Engineer: The target is a thioredoxin domain-containing protein from Hexamitinae, possibly just one domain of it: MLFLALSVQIKELHTGVELKTFLNDNEYVFLKFFMDTCGHCHHLAPRFIDLEDMSPQAKLAEFNCNTDNSVCNEYEVNGVPTLLLFKNGKQIGEYESEYRDPKPMNKWISKTISEQNKTEM

The starting binder is a nanobody: QVQLQESGGGLVQAGGSLRLSCAASGSTDGIDSMGWYRQAPGKQRELLASITSGGTKLYADSVKDRFTISRDNAKNTVYLQINSLKPEDTAVYYCNSLVLGPGDYLDIYWGQGTQVTVSS

Predicted complex (target, then binder):
Amino acid sequence: MLFLALSVQIKELHTGVELKTFLNDNEYVFLKFFMDTCGHCHHLAPRFIDLEDMSPQAKLAEFNCNTDNSVCNEYEVNGVPTLLLFKNGKQIGEYESEYRDPKPMNKWISKTISEQNKTEM
Amino acid sequence: QVQLQESGGGLVQAGGSLRLSCAASGSTDGIDSMGWYRQAPGKQRELLASITSGGTKLYADSVKDRFTISRDNAKNTVYLQINSLKPEDTAVYYCNSLVLGPGDYLDIYWGQGTQVTVSS
Repeated sequence: MLFLALSVQIKELHTGVELKTFLNDNEYVFLKFFMDTCGHCHHLAPRFIDLEDMSPQAKLAEFNCNTDNSVCNEYEVNGVPTLLLFKNGKQIGEYESEYRDPKPMNKWISKTISEQNKTEM
Repeated sequence: QVQLQESGGGLVQAGGSLRLSCAASGSTDGIDSMGWYRQAPGKQRELLASITSGGTKLYADSVKDRFTISRDNAKNTVYLQINSLKPEDTAVYYCNSLVLGPGDYLDIYWGQGTQVTVSS
């Protein structure tokens, strides 16, 4: 009961404008693309919440491809679920592992950010 | 590649009914599910009903007493029977299909949409 009264800090994005604004306003964003009828996406949802509880180095957000497939096409999301990592609005990686558990995802986020920072030096 | 073609929309009086059709063509062997969504102006697109290749049906709570999804496997066609229509059901109705792709992905396909307008 108590945890249901606390907001989960996963940002729900509904339009392309909202998505681009969020990606540009936050240094690192880990973005889940999903659809309501996707069973794999349903199983991912609680793991994404658990990931947020681990205080990852990226802001967590989600975009529902139901609303406008052109937005998902713009980011080359032709299937769901798709997990992309952004730095300052630019995609820097895609989490492609079939093991979509919080610990592996968090480790991958940190590693990808670390590797990106080394390349930029 | 899957193509989806909707039909059956139009103008109907409140309390009336329509039957929407969505024919799938192309590489249909991998279809995991087909479903119906709608979008009213200024609103988000919302799921109404879906049916899996195995026949399992899902309905949004808002419509489950008035809408019925069904499938004709021989024609690769799904139908949405929409009954007891209200002015607030006015929207563009979209067919959707999720199709098995590589790497635990479901590829997303949408139809062009068909307009349903309910007069009071």

Numbering is sequential along each chain, with no antibody scheme. How does the nanobody sit?

Analyst: It has no reliable placement on the target, so its contacts are unknown. All structures and outcomes here are computed predictions, with no binding measurements behind them.

Engineer: Take Ile108Pro, in the binder's CDR3, where the isoleucine has no assignable partner. How does it fare?

Analyst: It ranks worse than the start, which remains the working design. Proline removes a backbone NH and restricts the loop, a possible cost, but the mutant's placement is uncertain too.

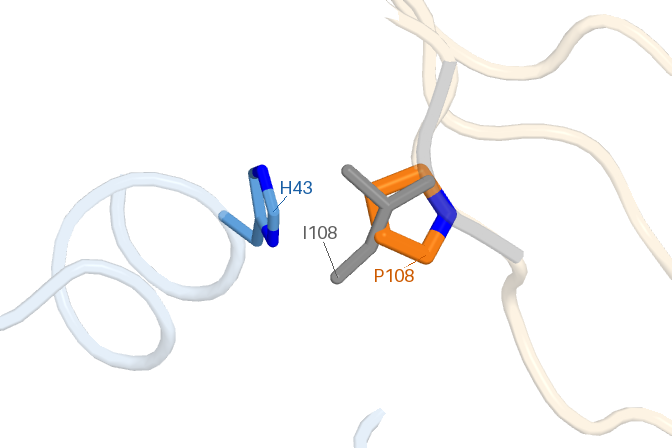
Ile108Pro is shown near target His43, with the old binder laid onto the new pose, the old side chain gray, the new orange and target residues blue. Dashes in these pictures mark polar contacts in a single prediction; some don't hold up in repeat predictions, and the text doesn't count them.

Engineer: What about Ser33Lys in CDR1, with Gly103His and Ile108Val in CDR3?

Analyst: Together they rank worse. Two small residues grow and the isoleucine shortens, but with no dependable pose, none can be singled out.

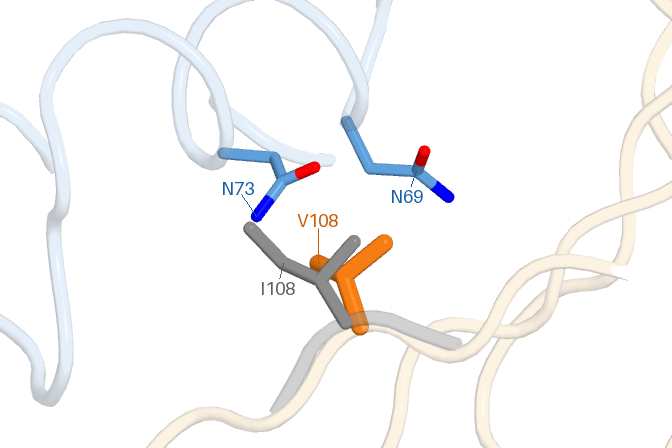
Ile108Val appears with target Asn69 and Asn73, the old binder overlaid on the new pose.

Engineer: And Leu98Met, Tyr105Asp and Leu106Lys, all in CDR3?

Analyst: That mutant also ranks worse and stays unplaced. Charging two largely hydrophobic positions might remove useful packing surface, though no contacts confirm it.

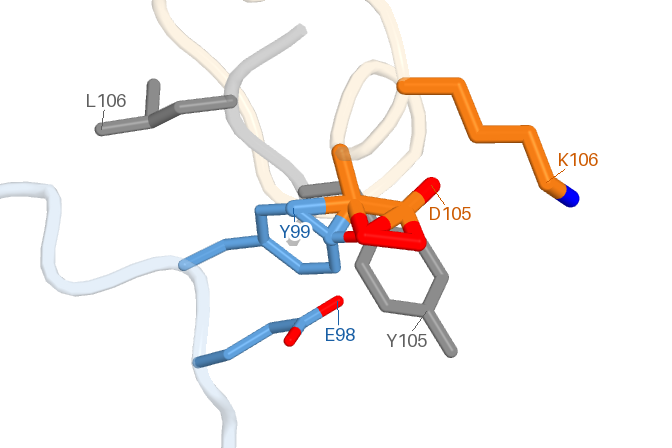
Tyr105Asp and Leu106Lys appear with target Glu98 and Tyr99, overlaid in the mutant's pose.

Engineer: Gly103Thr alone puts a branched side chain at a flexible point in CDR3. What happens?

Analyst: The ranking is about the same, and the edit is not kept. Glycine seems dispensable here, at least while the binder has no settled site.

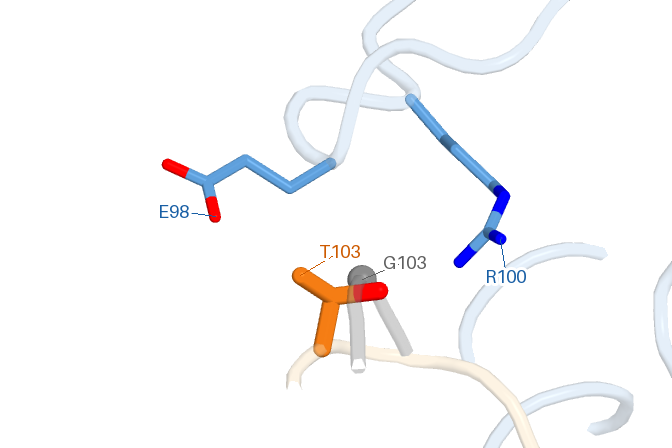
Gly103Thr is drawn beside target Glu98 and Arg100, overlaid in the mutant's pose.

Engineer: How about Leu106Pro, further along that loop?

Analyst: It ranks worse, again without a trustworthy pose. Losing either the leucine's bulk or its backbone NH could matter.

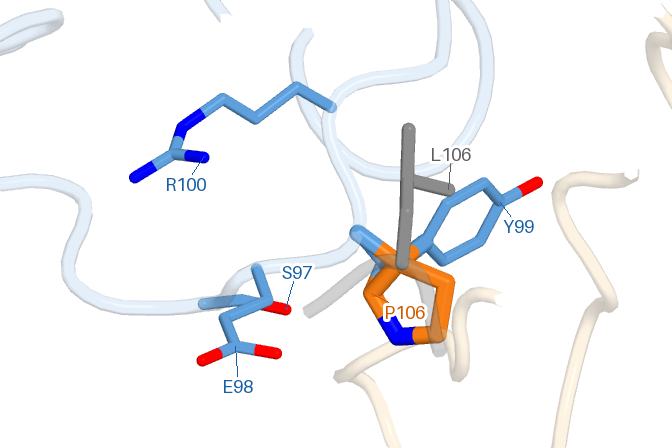
Leu106Pro is overlaid in the mutant's pose near target Ser97, Glu98, Tyr99 and Arg100.

Engineer: Tyr105Glu exchanges a CDR3 aromatic ring for an acid. Where does that land?

Analyst: It ranks worse than the working design and remains unplaced. Like the mutant containing Asp105, it suggests that negative charge may be unwelcome here.

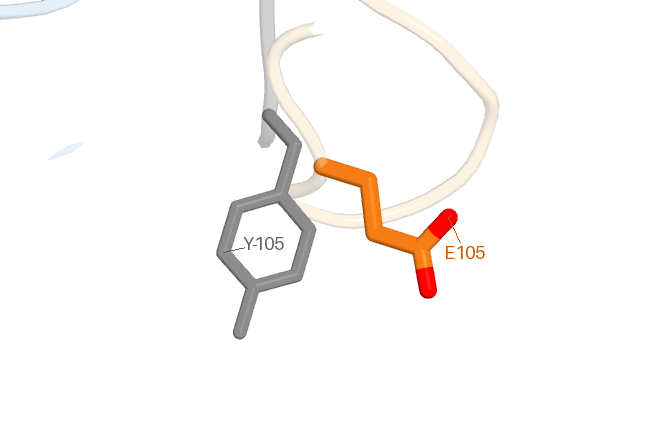
Tyr105Glu is overlaid in the mutant's pose, with no target residue close enough to draw.

Engineer: What does Ser33Ala do in CDR1?

Analyst: It leaves the ranking essentially unchanged and the pose unresolved. The hydroxyl apparently contributes little at this stage, and serine stays.

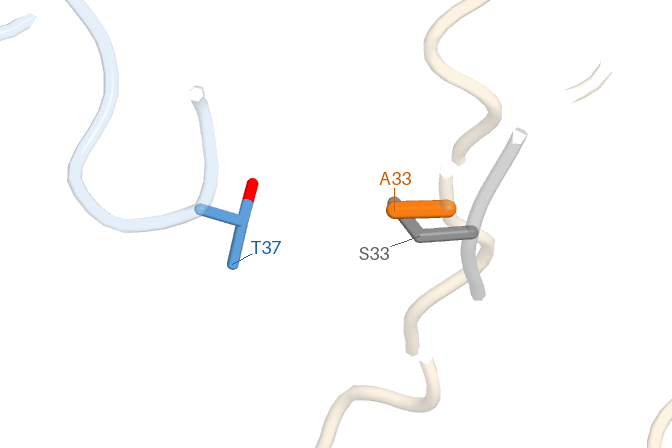
Ser33Ala is shown with target Thr37.

Engineer: Asn96Tyr puts a large ring at the base of CDR3. How does it compare?

Analyst: This one ranks worse. The ring might crowd the loop's base, but the placement is too doubtful to tell.

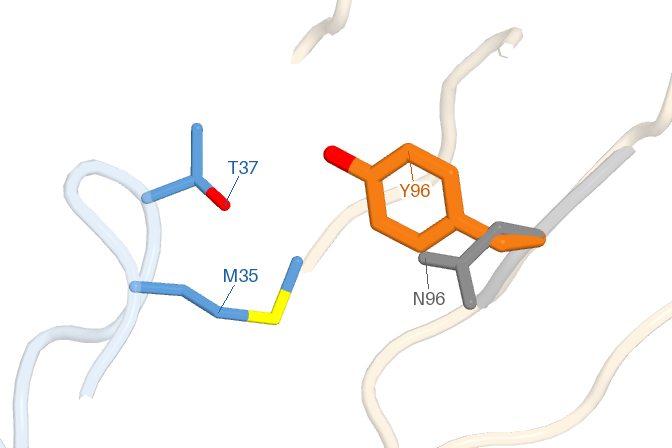
Asn96Tyr appears near target Met35 and Thr37, overlaid in the mutant's pose.

Engineer: And Ile108His, a polar ring in place of a hydrophobic CDR3 side chain?

Analyst: It ranks about level and is not carried forward. With no site established, that says little about what an interface would need here.

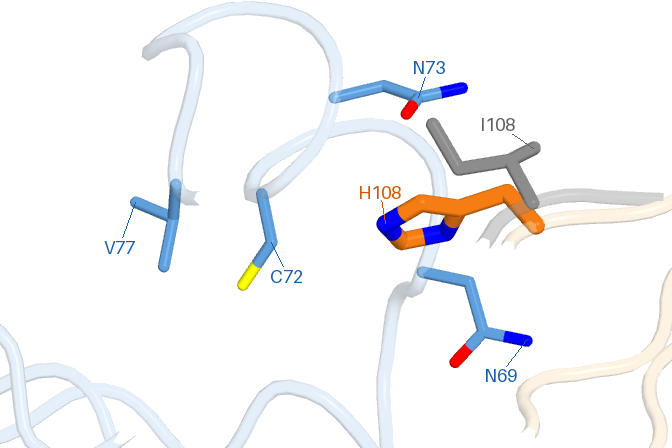
Ile108His is overlaid in the mutant's pose beside target Asn69, Cys72, Asn73 and Val77.

Engineer: Suppose CDR3 takes Asn96Glu, Gly103Arg and Ile108Leu together.

Analyst: The combination ranks worse, so the start is still the working design. It adds two charges and moves a branch point, but no reliable contacts explain the result.

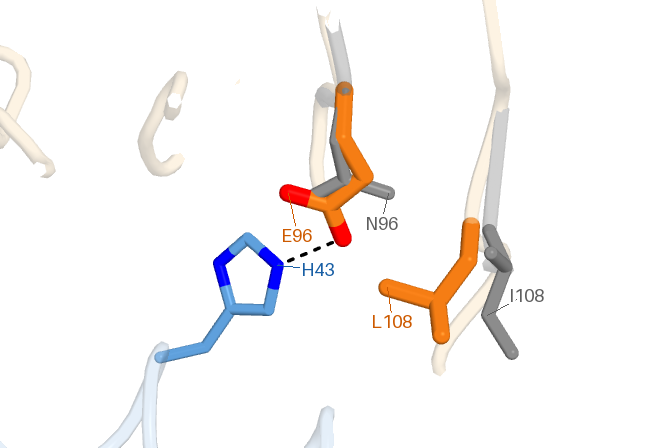
Ile108Leu and Asn96Glu appear with target His43, overlaid in the mutant's pose.

Engineer: Asp104His replaces a CDR3 acid that has no known partner. What comes of it?

Analyst: It ranks better and becomes the working design, now with a defined pose. Binder His104 rests against target His40 and Glu98, and a backbone hydrogen bond links it to target Arg100. Aspartate would probably be repelled by that glutamate, whereas histidine offers a polar ring for packing without the negative charge.

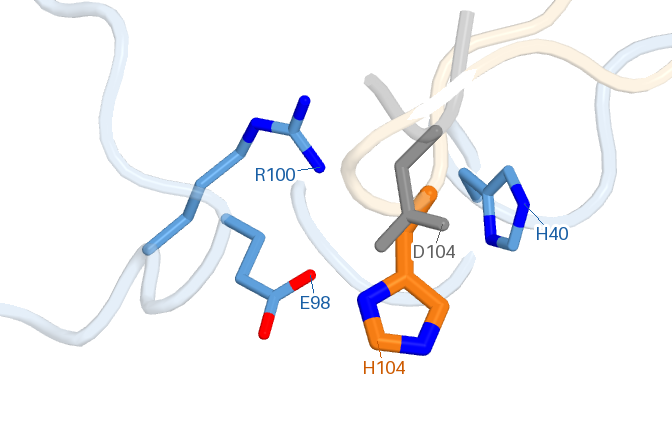
Asp104His is shown among target His40, Glu98 and Arg100.

Engineer: In that pose, binder Tyr105 lies against target Gly79 and Pro81. What about Tyr105Arg?

Analyst: The mutant ranks far better, and Arg105 joins His104 in the working design. The arginine contacts target Val80 and forms a salt bridge with target Glu94. Its long stem can pack while its tip reaches the acid, which likely outweighs having the target's positive Arg100 nearby. An acidic partner would also fit the earlier setbacks with glutamate and aspartate here.

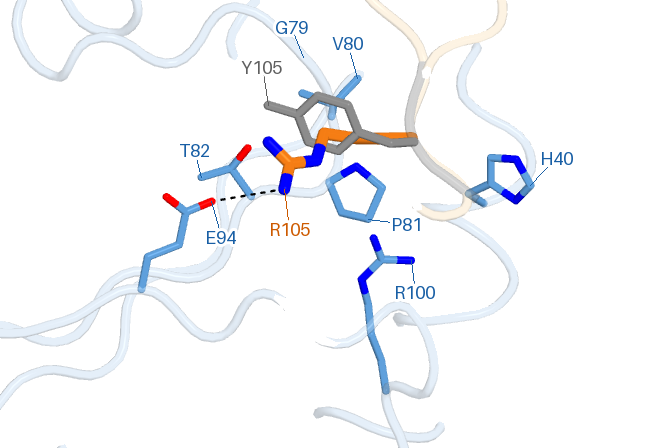
Tyr105Arg is drawn with target residues including Gly79, Val80, Pro81, Glu94 and Arg100.

Engineer: Binder Ile108 now nestles against target Met35, Asn78, Gly79 and Val80, and its backbone hydrogen-bonds to that of Asn78. How does Ile108Glu fare?

Analyst: It ranks far worse, and the binder loses its reliable placement. A carboxylate probably pays heavily for shedding water beside methionine and valine. Histidine was tolerated earlier, but it can be neutral, and that design had no settled interface to lose. Isoleucine stays.

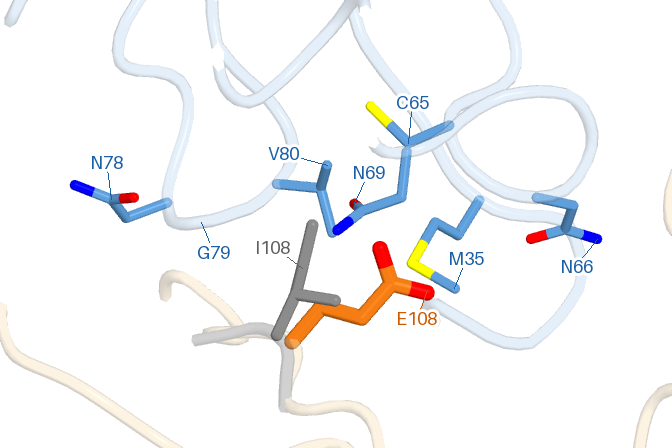
Ile108Glu is laid onto the earlier pose, near target residues including Met35, Asn78, Gly79 and Val80.

Engineer: Consider Gly30Leu in CDR1 with Gly103Lys and Asp107Tyr in CDR3. Gly30 has no consistent target contact, Gly103 has a backbone hydrogen bond with target Arg100, and Asp107 only grazes target Asn78 and Gly79.

Analyst: That set ranks better, and all three edits enter the working design. Lys103 keeps the backbone bond and adds a salt bridge to target Glu96. Tyr107 lies against target Asn78 and Gly79, while Leu30 still finds no steady partner. Elsewhere, binder Arg105 gains packing against target Thr82, and binder Ile108 loses it against Gly79.

The salt bridge and the ring's broader surface are plausible contributors, but neither is isolated. Arginine at 103 was part of a mutant that ranked worse, so positive charge there is no guarantee.

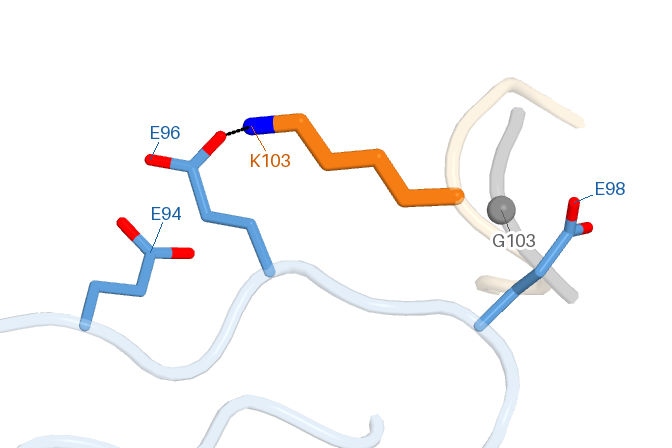
Gly103Lys is shown with target Glu94, Glu96 and Glu98.

Engineer: What of Leu98Thr, Leu106Tyr and Tyr107Met in CDR3? Leu98 covers target Met35, Thr37 and Cys38. Leu106 meets target Cys38 and His40 and pairs backbones with Val80, while Tyr107 has its contacts with target Asn78 and Gly79.

Analyst: They rank far worse and are dropped. Tyr106 and Met107 keep their predecessors' partners, but Thr98 merely brushes target Thr37. Binder Gln44 also loses its hydrogen bond to the backbone of target His14, and binder Arg105 stops packing against target Gly79 and Thr82. A short, polar threonine may leave the methionine and cysteine poorly covered, although the other edits could also shift the fit.

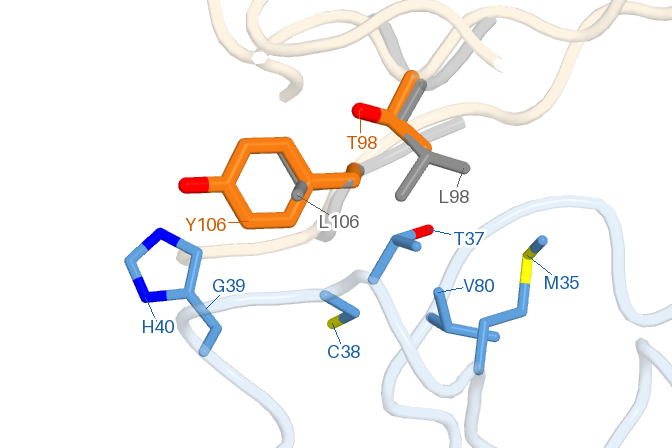
Leu106Tyr and Leu98Thr appear with target Met35, Thr37, Cys38, Gly39, His40 and Val80.

Engineer: Binder Asn96 makes only glancing contact with target Met35. What does Asn96Asp do?

Analyst: It ranks worse, so asparagine stays. Aspartate touches Met35 just as lightly, while binder Ile108 loses its packing against target Asn78. Since the size hardly changes, charge beside a hydrophobic patch is a likely cost. The earlier mutants with tyrosine or glutamate here also fit a preference for something compact and neutral.

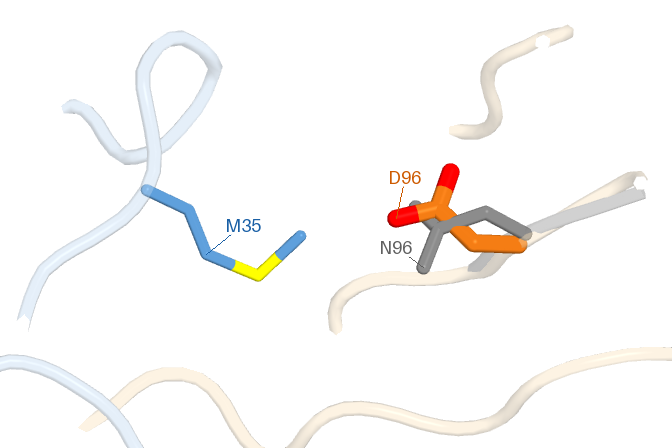
Asn96Asp is drawn beside target Met35.

Engineer: Take Ser50Thr in CDR2 with Lys103Glu and Leu106Val in CDR3. Ser50 skims target Thr37, Lys103 pairs with target Glu96, and Leu106 sits against target Cys38 and His40. What is the result?

Analyst: The mutant ranks worse, leaving the working design as it is. Thr50 packs more fully against target Thr37, but Glu103 lacks the salt bridge, and Val106 reaches target Cys38 without His40. Both CDR3 positions keep their backbone hydrogen bonds. Binder Arg105 loses packing against target Gly79 and Thr82, as does binder Ile108 against Asn78. An acid facing acids and a shortened hydrophobic side chain could each hurt, and their shares cannot be separated.

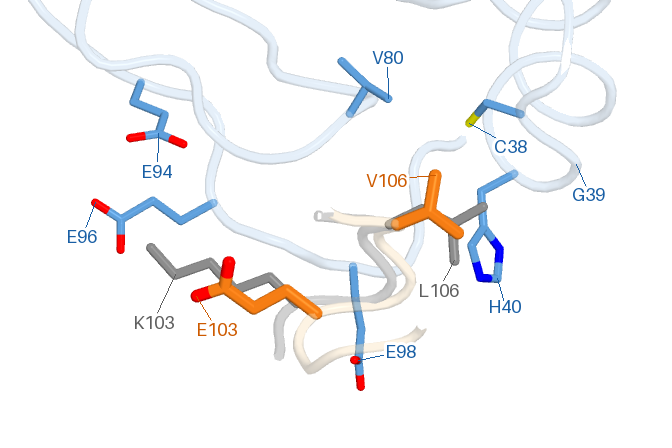
Leu106Val and Lys103Glu are shown with target residues including Cys38, His40, Val80 and Glu96.

Engineer: Which design is best overall?

Analyst: The one carrying Gly30Leu, Gly103Lys, Asp104His, Tyr105Arg and Asp107Tyr. It ranks far better than the start, and its interface is confidently predicted. Its sequence is: QVQLQESGGGLVQAGGSLRLSCAASGSTDLIDSMGWYRQAPGKQRELLASITSGGTKLYADSVKDRFTISRDNAKNTVYLQINSLKPEDTAVYYCNSLVLGPKHRLYIYWGQGTQVTVSS

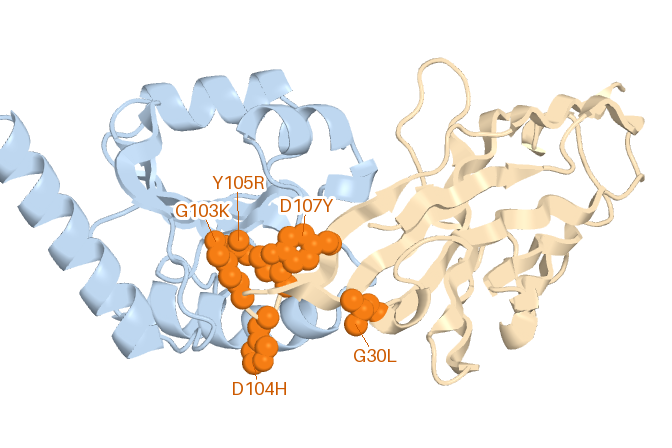
The whole final complex is shown with the target pale blue, the binder pale orange and the side chains that differ from the start as orange spheres.

Engineer: So what does this target want from a binder?

Analyst: The predictions favor a CDR3 that matches two kinds of surface. Toward the target's acidic stretch, they favor basic or neutral polar side chains: binder Arg105 for Glu94, His104 for Glu98 and Lys103 for Glu96. The first two have the clearest support, because each edit is seen alone.

Around target Met35, Cys38 and Val80, they favor sizeable aliphatic side chains, namely binder Leu98, Leu106 and Ile108, with Tyr107 covering target Asn78 and Gly79. The backbones of binder 106 and 108 should stay available to bond with target Val80 and Asn78. Binder framework residues complete the interface, though no edit tests them: Tyr37 meets target Asn66, Gln44 meets His14, Leu47 meets Thr37, and Trp110 meets Met35 and Asn69.

The predictions disfavor acids at binder positions 96, 104, 105 and 108, tyrosine at 96, and proline at 106 or 108. More tentatively, since the evidence comes from combined edits, they also disfavor an acid at 103 and shorter side chains at 98 or 106.